Q: What are the target and the starting design, and how do they sit together?

A: The target is a phosphatase from Thomasclavelia, possibly just one domain of it, and the binder is a 77-residue minibinder.

Target: MKTIYLFLDVDGVLNNQKIIQETKKMQVIDEQNLINLNKLIKIIKKEDNCSIILNSSWQLVNENIDILKSYLNKYDLRIDDYLKIDNQKNKGELIIEYCNKHQISSLDILVIDDGMIREIKDRLIKCDFNHGFTEVELQKAIKLLKM

Starting design: MIKAKDFEKVVFKFVDDIEILESFDYKKEFLAKEDSDIEPLIDYLKNEDDLVFTVVHYTDDDGEKWWLIKVFFGEEE

Folding the sequences together gives this model.
Amino acid sequence: MKTIYLFLDVDGVLNNQKIIQETKKMQVIDEQNLINLNKLIKIIKKEDNCSIILNSSWQLVNENIDILKSYLNKYDLRIDDYLKIDNQKNKGELIIEYCNKHQISSLDILVIDDGMIREIKDRLIKCDFNHGFTEVELQKAIKLLKM
Amino acid sequence: MIKAKDFEKVVFKFVDDIEILESFDYKKEFLAKEDSDIEPLIDYLKNEDDLVFTVVHYTDDDGEKWWLIKVFFGEEE
């Protein structure tokens, strides 16, 4: 049983442009996006362990992390680690650095983000900021796990 | 309404020393040094229709203090 490392963004993944504009709040979670993420994690956990590594500026603000944790707790999900934010490095560099430090194979990661991350493009599930992590992205992630 | 592509030029008119964390056509996220005079930028952001933004304090691992600024751009009608 291996571990799948899920590098998870929040803005444009667990929320989206529609809910942000409807609420006029940035610290908001779209529960449907989260339901779809939970479905993915349950599929992973049928055969493997899953480690959630947060890669979001939400982690820089304690109030935001508390909000996120309260939503995740509804589904018995927790953040297992945080990718260190470094303004001198892009997200791809930070992910590769984390994998090298922990001796994680690139085949054992998934990255869910609304931005293009060229260095790990083969493991990236790129979300549309307008909708976040939908059923479409869920199916893409499932296909990627089978490869 | 200001478009995301022109936004960075506008920010640099108000604040000289920023660090870009994310820059997309639909969102911008950056750090400004704590001692920066960001009030003119905040006033500008408040007057732009369809922007949703936050400004919060952030202290990095070295103890340096920053303004963390996030801006989400609405779609143009």
């Amino acid at each position: 049983m291996k571990t799948i490392y899920l590098f998870l963004d929040v803005d444009g993944v667990l929320n989206n442009q529609k809910i942000i504009q409807e609420t006029k709040k940035m610290q908001v979670i779209d529960e449907q996006n989260l339901i779809n993420l939970n479905k993915l994690i349950k599929i992973i956990k049928k055969e493997d362990n899953c480690s959630i590594i947060l890669n979001s500026s939400w982690q820089l603000v304690n109030e935001n992390i508390d909000i996120l944790k309260s939503y995740l707790n509804k589904y018995d999900l927790r953040i297992d680690d945080y990718l260190k934010i470094d303004n001198q490095k892009n997200k791809g560099e930070l992910i590769i650095e984390y994998c090298n430090k922990h001796q994680i194979s690139s085949l054992d990661i998934l990255v869910i983000d609304d931005g293009m991350i060229r260095e790990i493009k083969d493991r990236l599930i790129k979300c549309d900021f307008n909708h976040g992590f939908t059923e479409v992205e869920l199916q893409k992630a499932i296909k990627l796990l089978k490869m | 309404m200001i478009k995301a592509k022109d936004f960075e030029k506008v920010v640099f008119k108000f604040v000289d020393d920023i660090e870009i964390l994310e820059s997309f056509d639909y969102k911008k996220e950056f750090l400004a040094k704590e001692d920066s005079d960001i009030e003119p930028l905040i006033d500008y952001l408040k007057n732009e229709d369809d922007l949703v933004f936050t400004v919060v304090h952030y202290t990095d691992d070295d103890g340096e203090k920053w303004w963390l600024i996030k801006v989400f751009f609405g779609e143009e009608e």

The binder's strands and loops lie against target helices and loops, including an acidic area around target Asp9, Asp11 and Asp114 and a nonpolar patch around target Ile20 and Met26. All structures and effects on binding described here are computed, not measured.

Q: What does Glu22Asp do?

A: Binder Glu22, in the first strand, forms a salt bridge with target Lys91 but sits near the like charges of target Asp9 and Asp113. Predicted binding is unchanged. The shorter aspartate hardly reaches Lys91, so lost attraction and relieved repulsion may cancel.

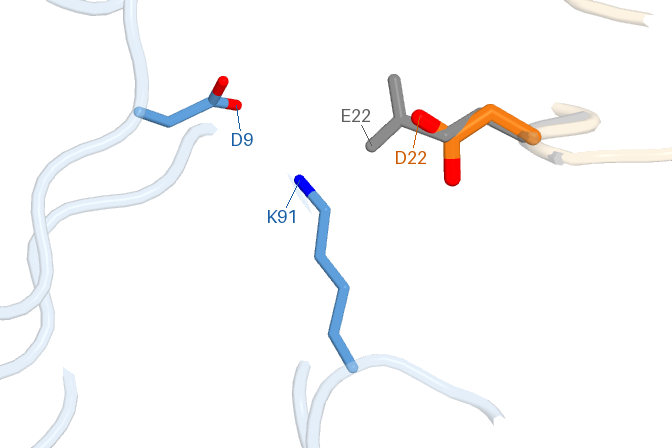
Glu22Asp near target Asp9 and Lys91, with the old side chain gray, the new one orange and target residues blue. Only one of the repeated predictions is pictured each time, with dashes for its possible hydrogen bonds; some don't hold up in repeat predictions, and the text doesn't count them.

Q: What about Lys70Ile?

A: Binder Lys70, in the fourth strand, pairs with target Asp11, hydrogen-bonds to Ser57 and rests against Met26. The substitution is predicted to diminish binding. The model finds no reliable placement for the variant, plausibly because isoleucine supplies neither the charge nor the hydrogen bond.

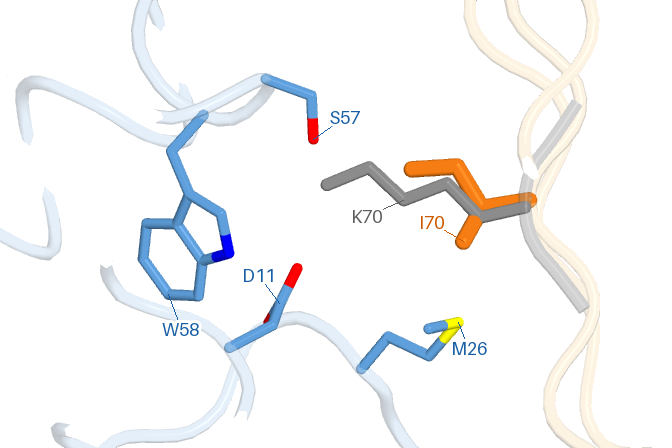
Lys70Ile with target Asp11, Met26, Ser57 and Trp58.

Q: And Lys70Tyr, replacing the same partner of target Asp11?

A: The modelled interaction gets weaker, and the binder's position is again uncertain. Tyrosine can hydrogen-bond, so the two variants together suggest that lysine's positive charge or flexible reach matters.

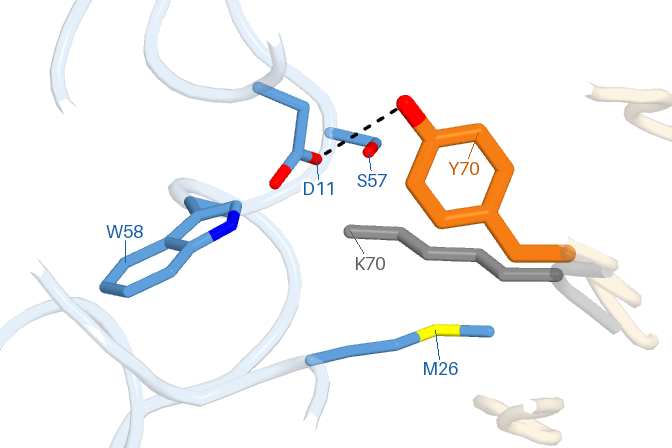
Lys70Tyr with target Asp11, Met26, Ser57 and Trp58.

Q: How does Leu68Lys fare?

A: Binder Leu68, on the same strand, lies against target Leu60. The variant is less likely to bind, by the model, and has no dependable docking. A charge probably suits this nonpolar spot poorly.

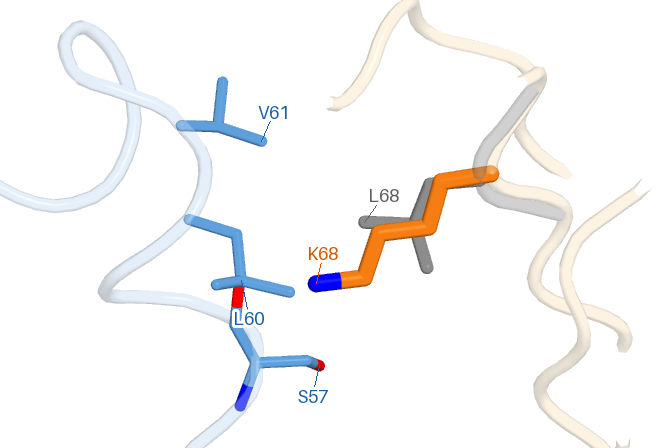
Leu68Lys overlaid on the earlier design's pose, with target Ser57, Leu60 and Val61.

Q: What happens with Val56Gln?

A: Binder Val56, in the third strand, only grazes target Val61. The modelled interaction gets much stronger, making this the current lead. Glutamine contacts Val61 and hydrogen-bonds to target Gln27 and Asn64, so its longer, polar side chain seems to reach partners that valine cannot.

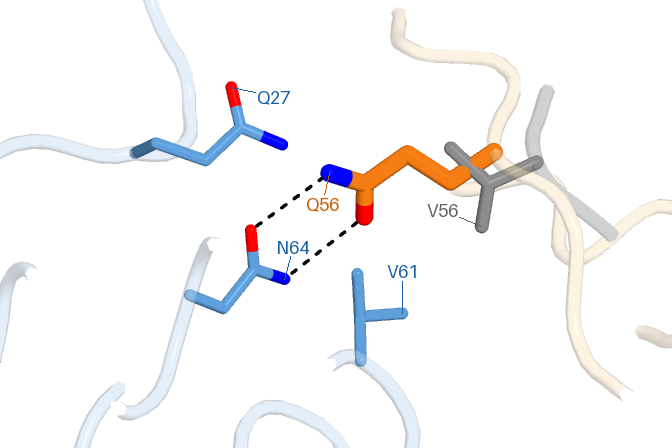
Val56Gln with target Gln27, Val61 and Asn64.

Q: What does Phe24Tyr do to that lead?

A: Binder Phe24, in the first strand, covers target Gly115. The substitution is predicted to be neutral and is not kept. Tyrosine makes the same contact, with no evident partner for its hydroxyl.

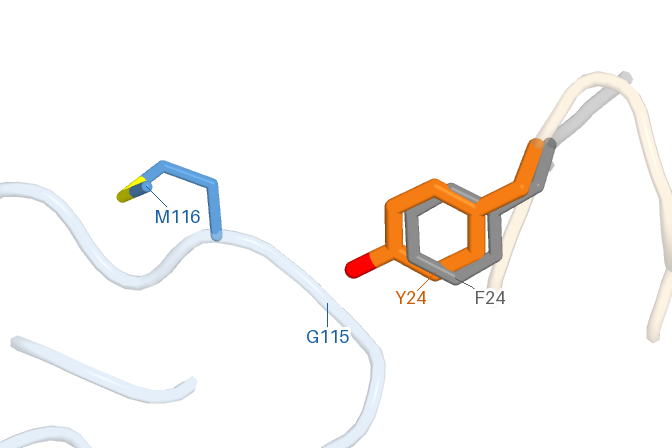
Phe24Tyr with target Gly115 and Met116.

Q: What about Tyr58Trp?

A: Binder Tyr58, in the third strand, leans on target Leu60. Predicted binding is reduced. Tryptophan still meets Leu60, while binder Leu21 gains contact with target Asn87 and binder Glu75 loses its hydrogen bond to target Asn130. The larger ring may shift the binder, but the contacts leave the cause unclear.

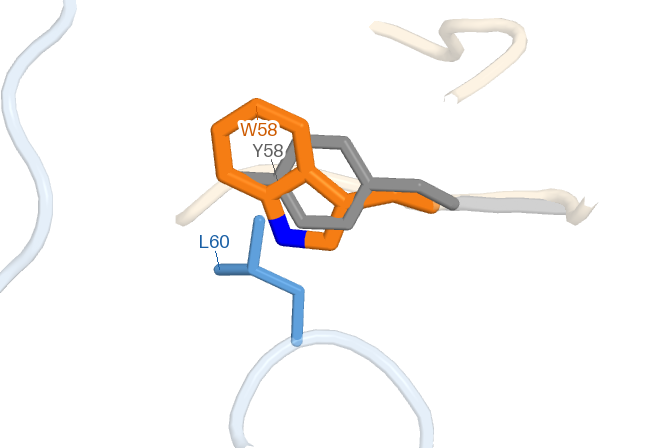
Tyr58Trp with target Leu60.

Q: And Phe72Met?

A: In the current lead, binder Phe72, in the fourth strand, touches target Ile20, Met26 and Phe129. The substitution is predicted to boost binding and joins Gln56 in the lead. Methionine keeps those contacts and adds target Gln17 and Gln21, perhaps because a flexible chain follows this surface better than a rigid ring. Binder Thr54 also gains contact with target Gln27, while binder Glu75 loses its bond to target Asn130.

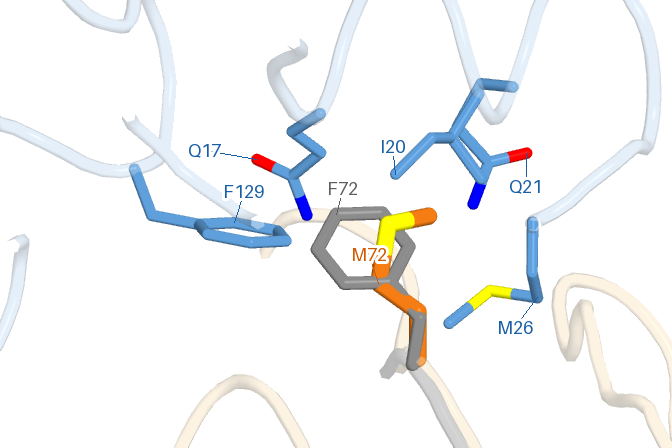
Phe72Met with target Gln17, Ile20, Gln21, Met26 and Phe129.

Q: What does Phe24Tyr, over target Gly115, do with Met72 in place?

A: Predicted binding is again unchanged. The ring stays on Gly115, and a new hydrogen bond from binder Thr54 to target Gln27 brings no evident benefit.

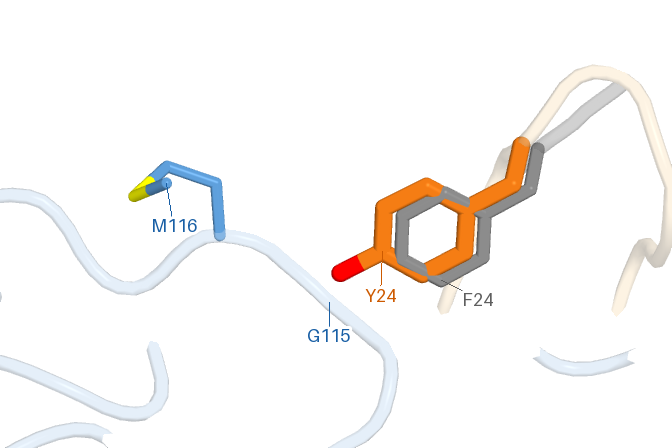
Phe24Tyr in the Met72 design, with target Gly115 and Met116.

Q: How about Asp61Glu?

A: Binder Asp61, in a loop, forms a salt bridge with target Lys84. The modelled interaction stays about as strong. Glutamate keeps the charge and the bridge, which probably explains the similarity.

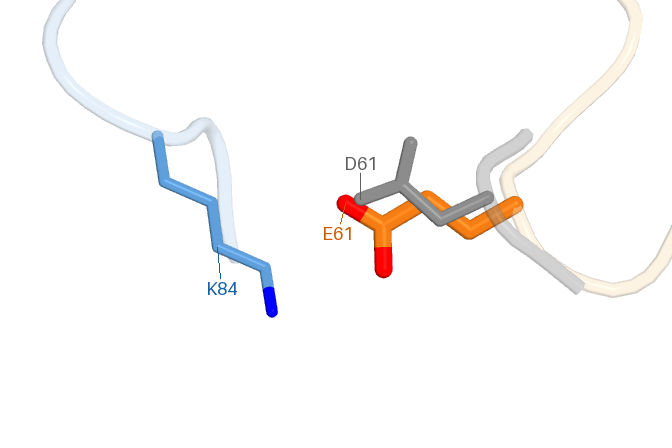
Asp61Glu with target Lys84.

Q: What if Phe24Leu replaces the ring over target Gly115?

A: This is predicted to be neutral. Leucine just brushes target Asp114 and Gly115. Binder Lys27 gains a hydrogen bond to the backbone of target Asp11, while binder Glu22 nears the like charge of Asp114. An aromatic ring seems optional here.

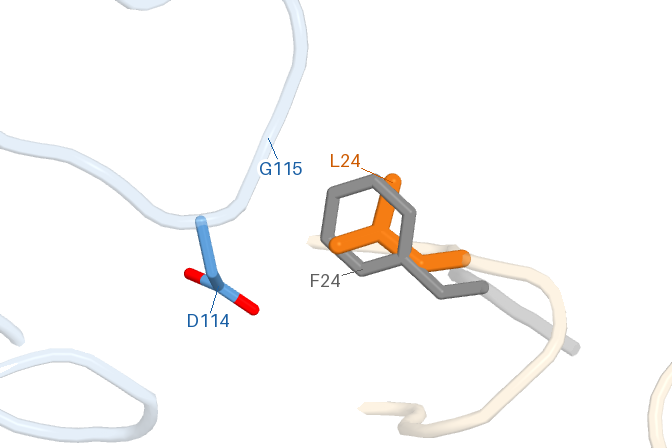
Phe24Leu with target Asp114 and Gly115.

Q: And Asp61Ala, at the residue paired with target Lys84?

A: By the model, the variant is about as likely to bind. Alanine makes no lasting target contact, suggesting that this salt bridge contributes little.

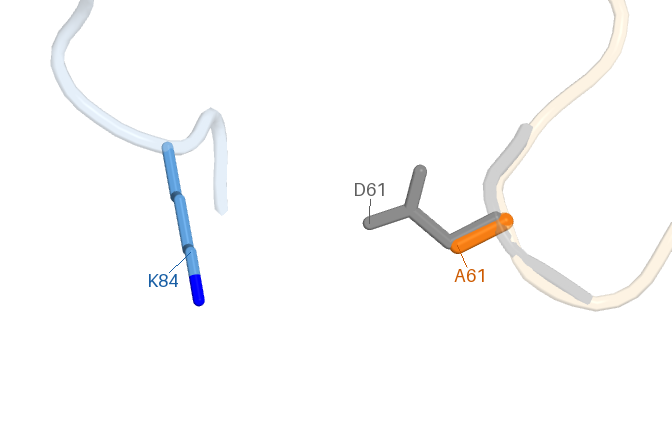
Asp61Ala with target Lys84.

Q: What about Glu22Met, Asp50Glu, Asp61Ile and Glu75Asp together?

A: Binder Glu22 and Asp61 pair with target Lys91 and Lys84. In the binder's loops, Asp50 makes a backbone hydrogen bond to target Gln21, and Glu75 rests on target Gln17. The combination is predicted to be deleterious. Both salt bridges and the hydrogen bond disappear, and Asp75 scarcely meets Gln17. Small losses may add up, but no single substitution can be blamed.

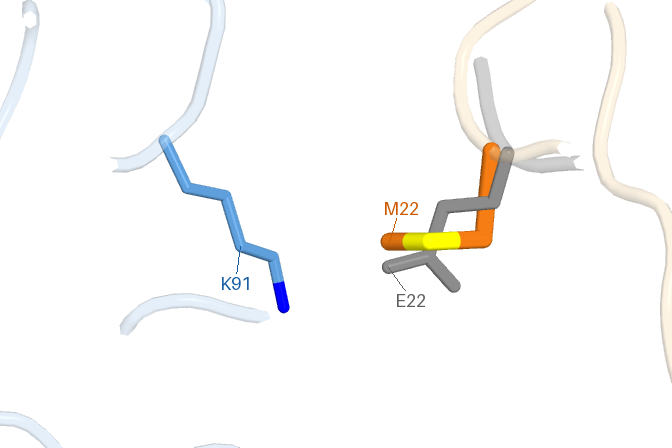
Glu22Met with target Lys91.

Q: What does Glu75Phe do where the binder meets target Gln17?

A: Predicted binding holds steady. The ring touches target Gln17 and Gln21, but binder Asp50 and Phe73 lose their backbone hydrogen bonds to those residues, possibly offsetting the added contact.

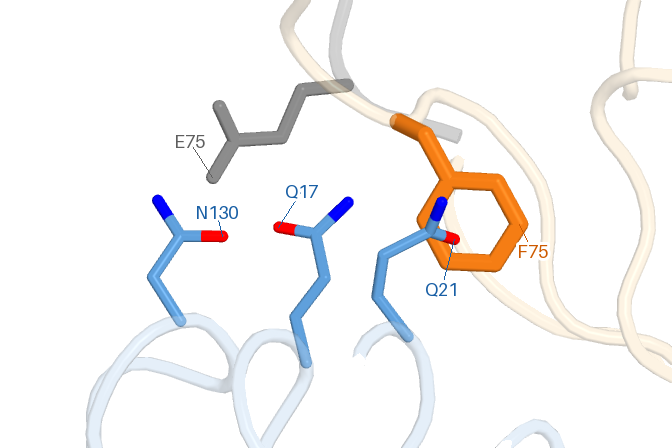
Glu75Phe with target Gln17, Gln21 and Asn130.

Q: How does Tyr26Trp fare?

A: Binder Tyr26, in a loop, hydrogen-bonds to target Asp114 and nestles against it and Phe129. The substitution is predicted to be neutral. Tryptophan preserves these contacts, probably because it too combines an aromatic surface with a hydrogen-bond donor.

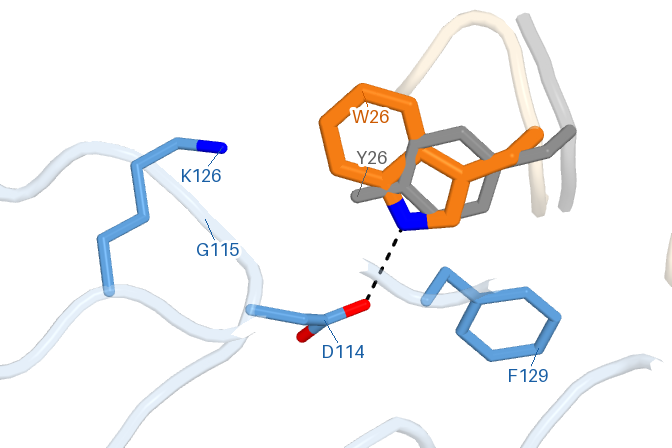
Tyr26Trp with target Asp114, Gly115, Lys126 and Phe129.

Q: And Phe73Asn?

A: Binder Phe73, in the fourth strand, hydrogen-bonds through its backbone to target Gln17. The modelled interaction gets much weaker. That bond disappears, and binder Asp50, Val52 and Thr54 lose contacts with target Gln21, Lys25 and Gln27, respectively, despite small gains near target Asp11. Asparagine has the same backbone groups, so the phenyl ring may work indirectly, holding the binder's strands in shape.

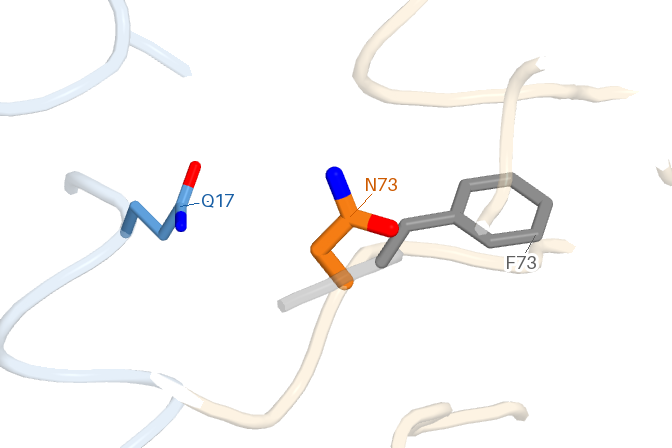
Phe73Asn with target Gln17.

Q: What about Phe53Tyr?

A: Binder Phe53, in the third strand, has only glancing contact with target Met26. Predicted binding is unchanged. Tyrosine is equally peripheral, so its hydroxyl probably has little to engage. Binder Asp61 loses its bridge to target Lys84, with no apparent cost.

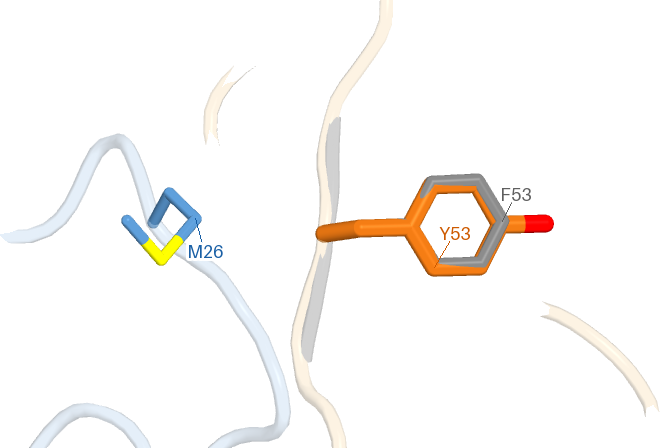
Phe53Tyr with target Met26.

Q: What happens with Ile20Val, Lys27Arg, Val52Met and Thr54Ser together?

A: Binder Ile20, in the first strand, has no stable target contact. Lys27, in the second, pairs with target Asp114 and touches Phe129. In the third, Val52 lies against target Ile20, Lys24, Lys25 and Met26, and Thr54 against target Met26 and Gln27.

Predicted binding is improved, and this becomes the current lead. Binder Val20 stays clear of the target, while Arg27 keeps lysine's contacts and adds a salt bridge to target Asp9. Met52 meets target Ile20, Gln21 and Lys24, and Ser54 touches Met26 and hydrogen-bonds to Gln27. Arginine's broad charged group plausibly suits the clustered aspartates, but no substitution is isolated, so the credit belongs to the set.

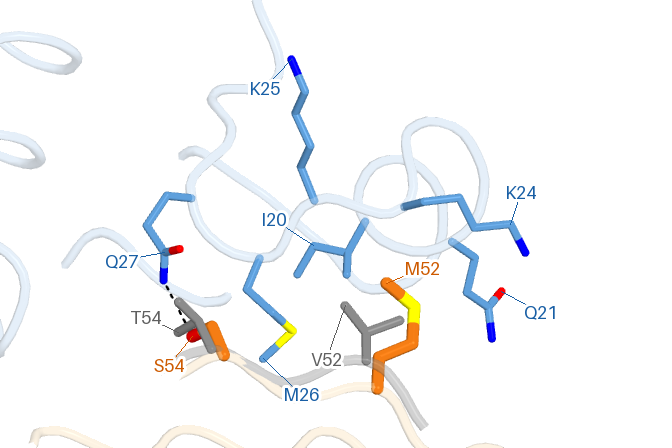
Val52Met and Thr54Ser with target Ile20, Gln21, Lys24, Lys25, Met26 and Gln27.

Q: Which design is best overall?

A: That lead, carrying Ile20Val, Lys27Arg, Val52Met, Thr54Ser, Val56Gln and Phe72Met. By the model, it is far more likely to bind than the starting design, and its interface is confidently predicted.

Final design: MIKAKDFEKVVFKFVDDIEVLESFDYRKEFLAKEDSDIEPLIDYLKNEDDLMFSVQHYTDDDGEKWWLIKVMFGEEE

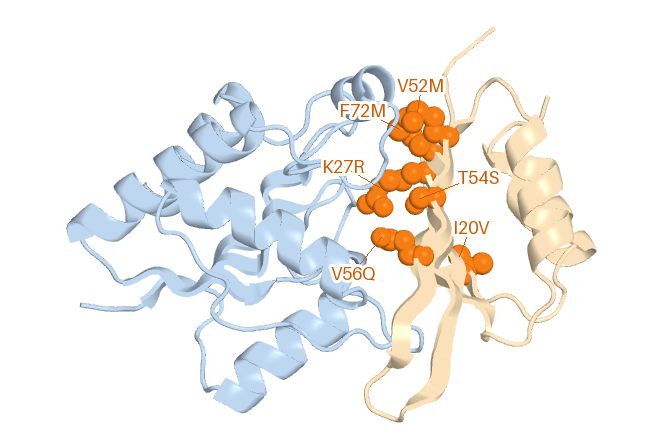
The final complex, with the target pale blue, the binder pale orange and side chains that differ from the start as orange spheres.

Q: What does this target want from a binder?

A: The predictions favor positive charge facing the target's aspartates: binder Lys70 at Asp11 and, with less direct evidence, Arg27 at Asp9 and Asp114. They favor a long polar side chain at binder position 56, where glutamine reaches target Gln27 and Asn64, and flexible, nonpolar methionine at 72, against target Ile20 and Phe129. An aromatic hydrogen-bond donor at binder position 26 suits target Asp114, while Met52 and Ser54 are supported only as part of a group.

Binder positions 24 and 61 tolerate varied side chains. The predictions argue against uncharged replacements for binder Lys70, lysine at 68, tryptophan at 58, shedding several polar contacts at once, and especially exchanging Phe73 for a small polar residue such as asparagine.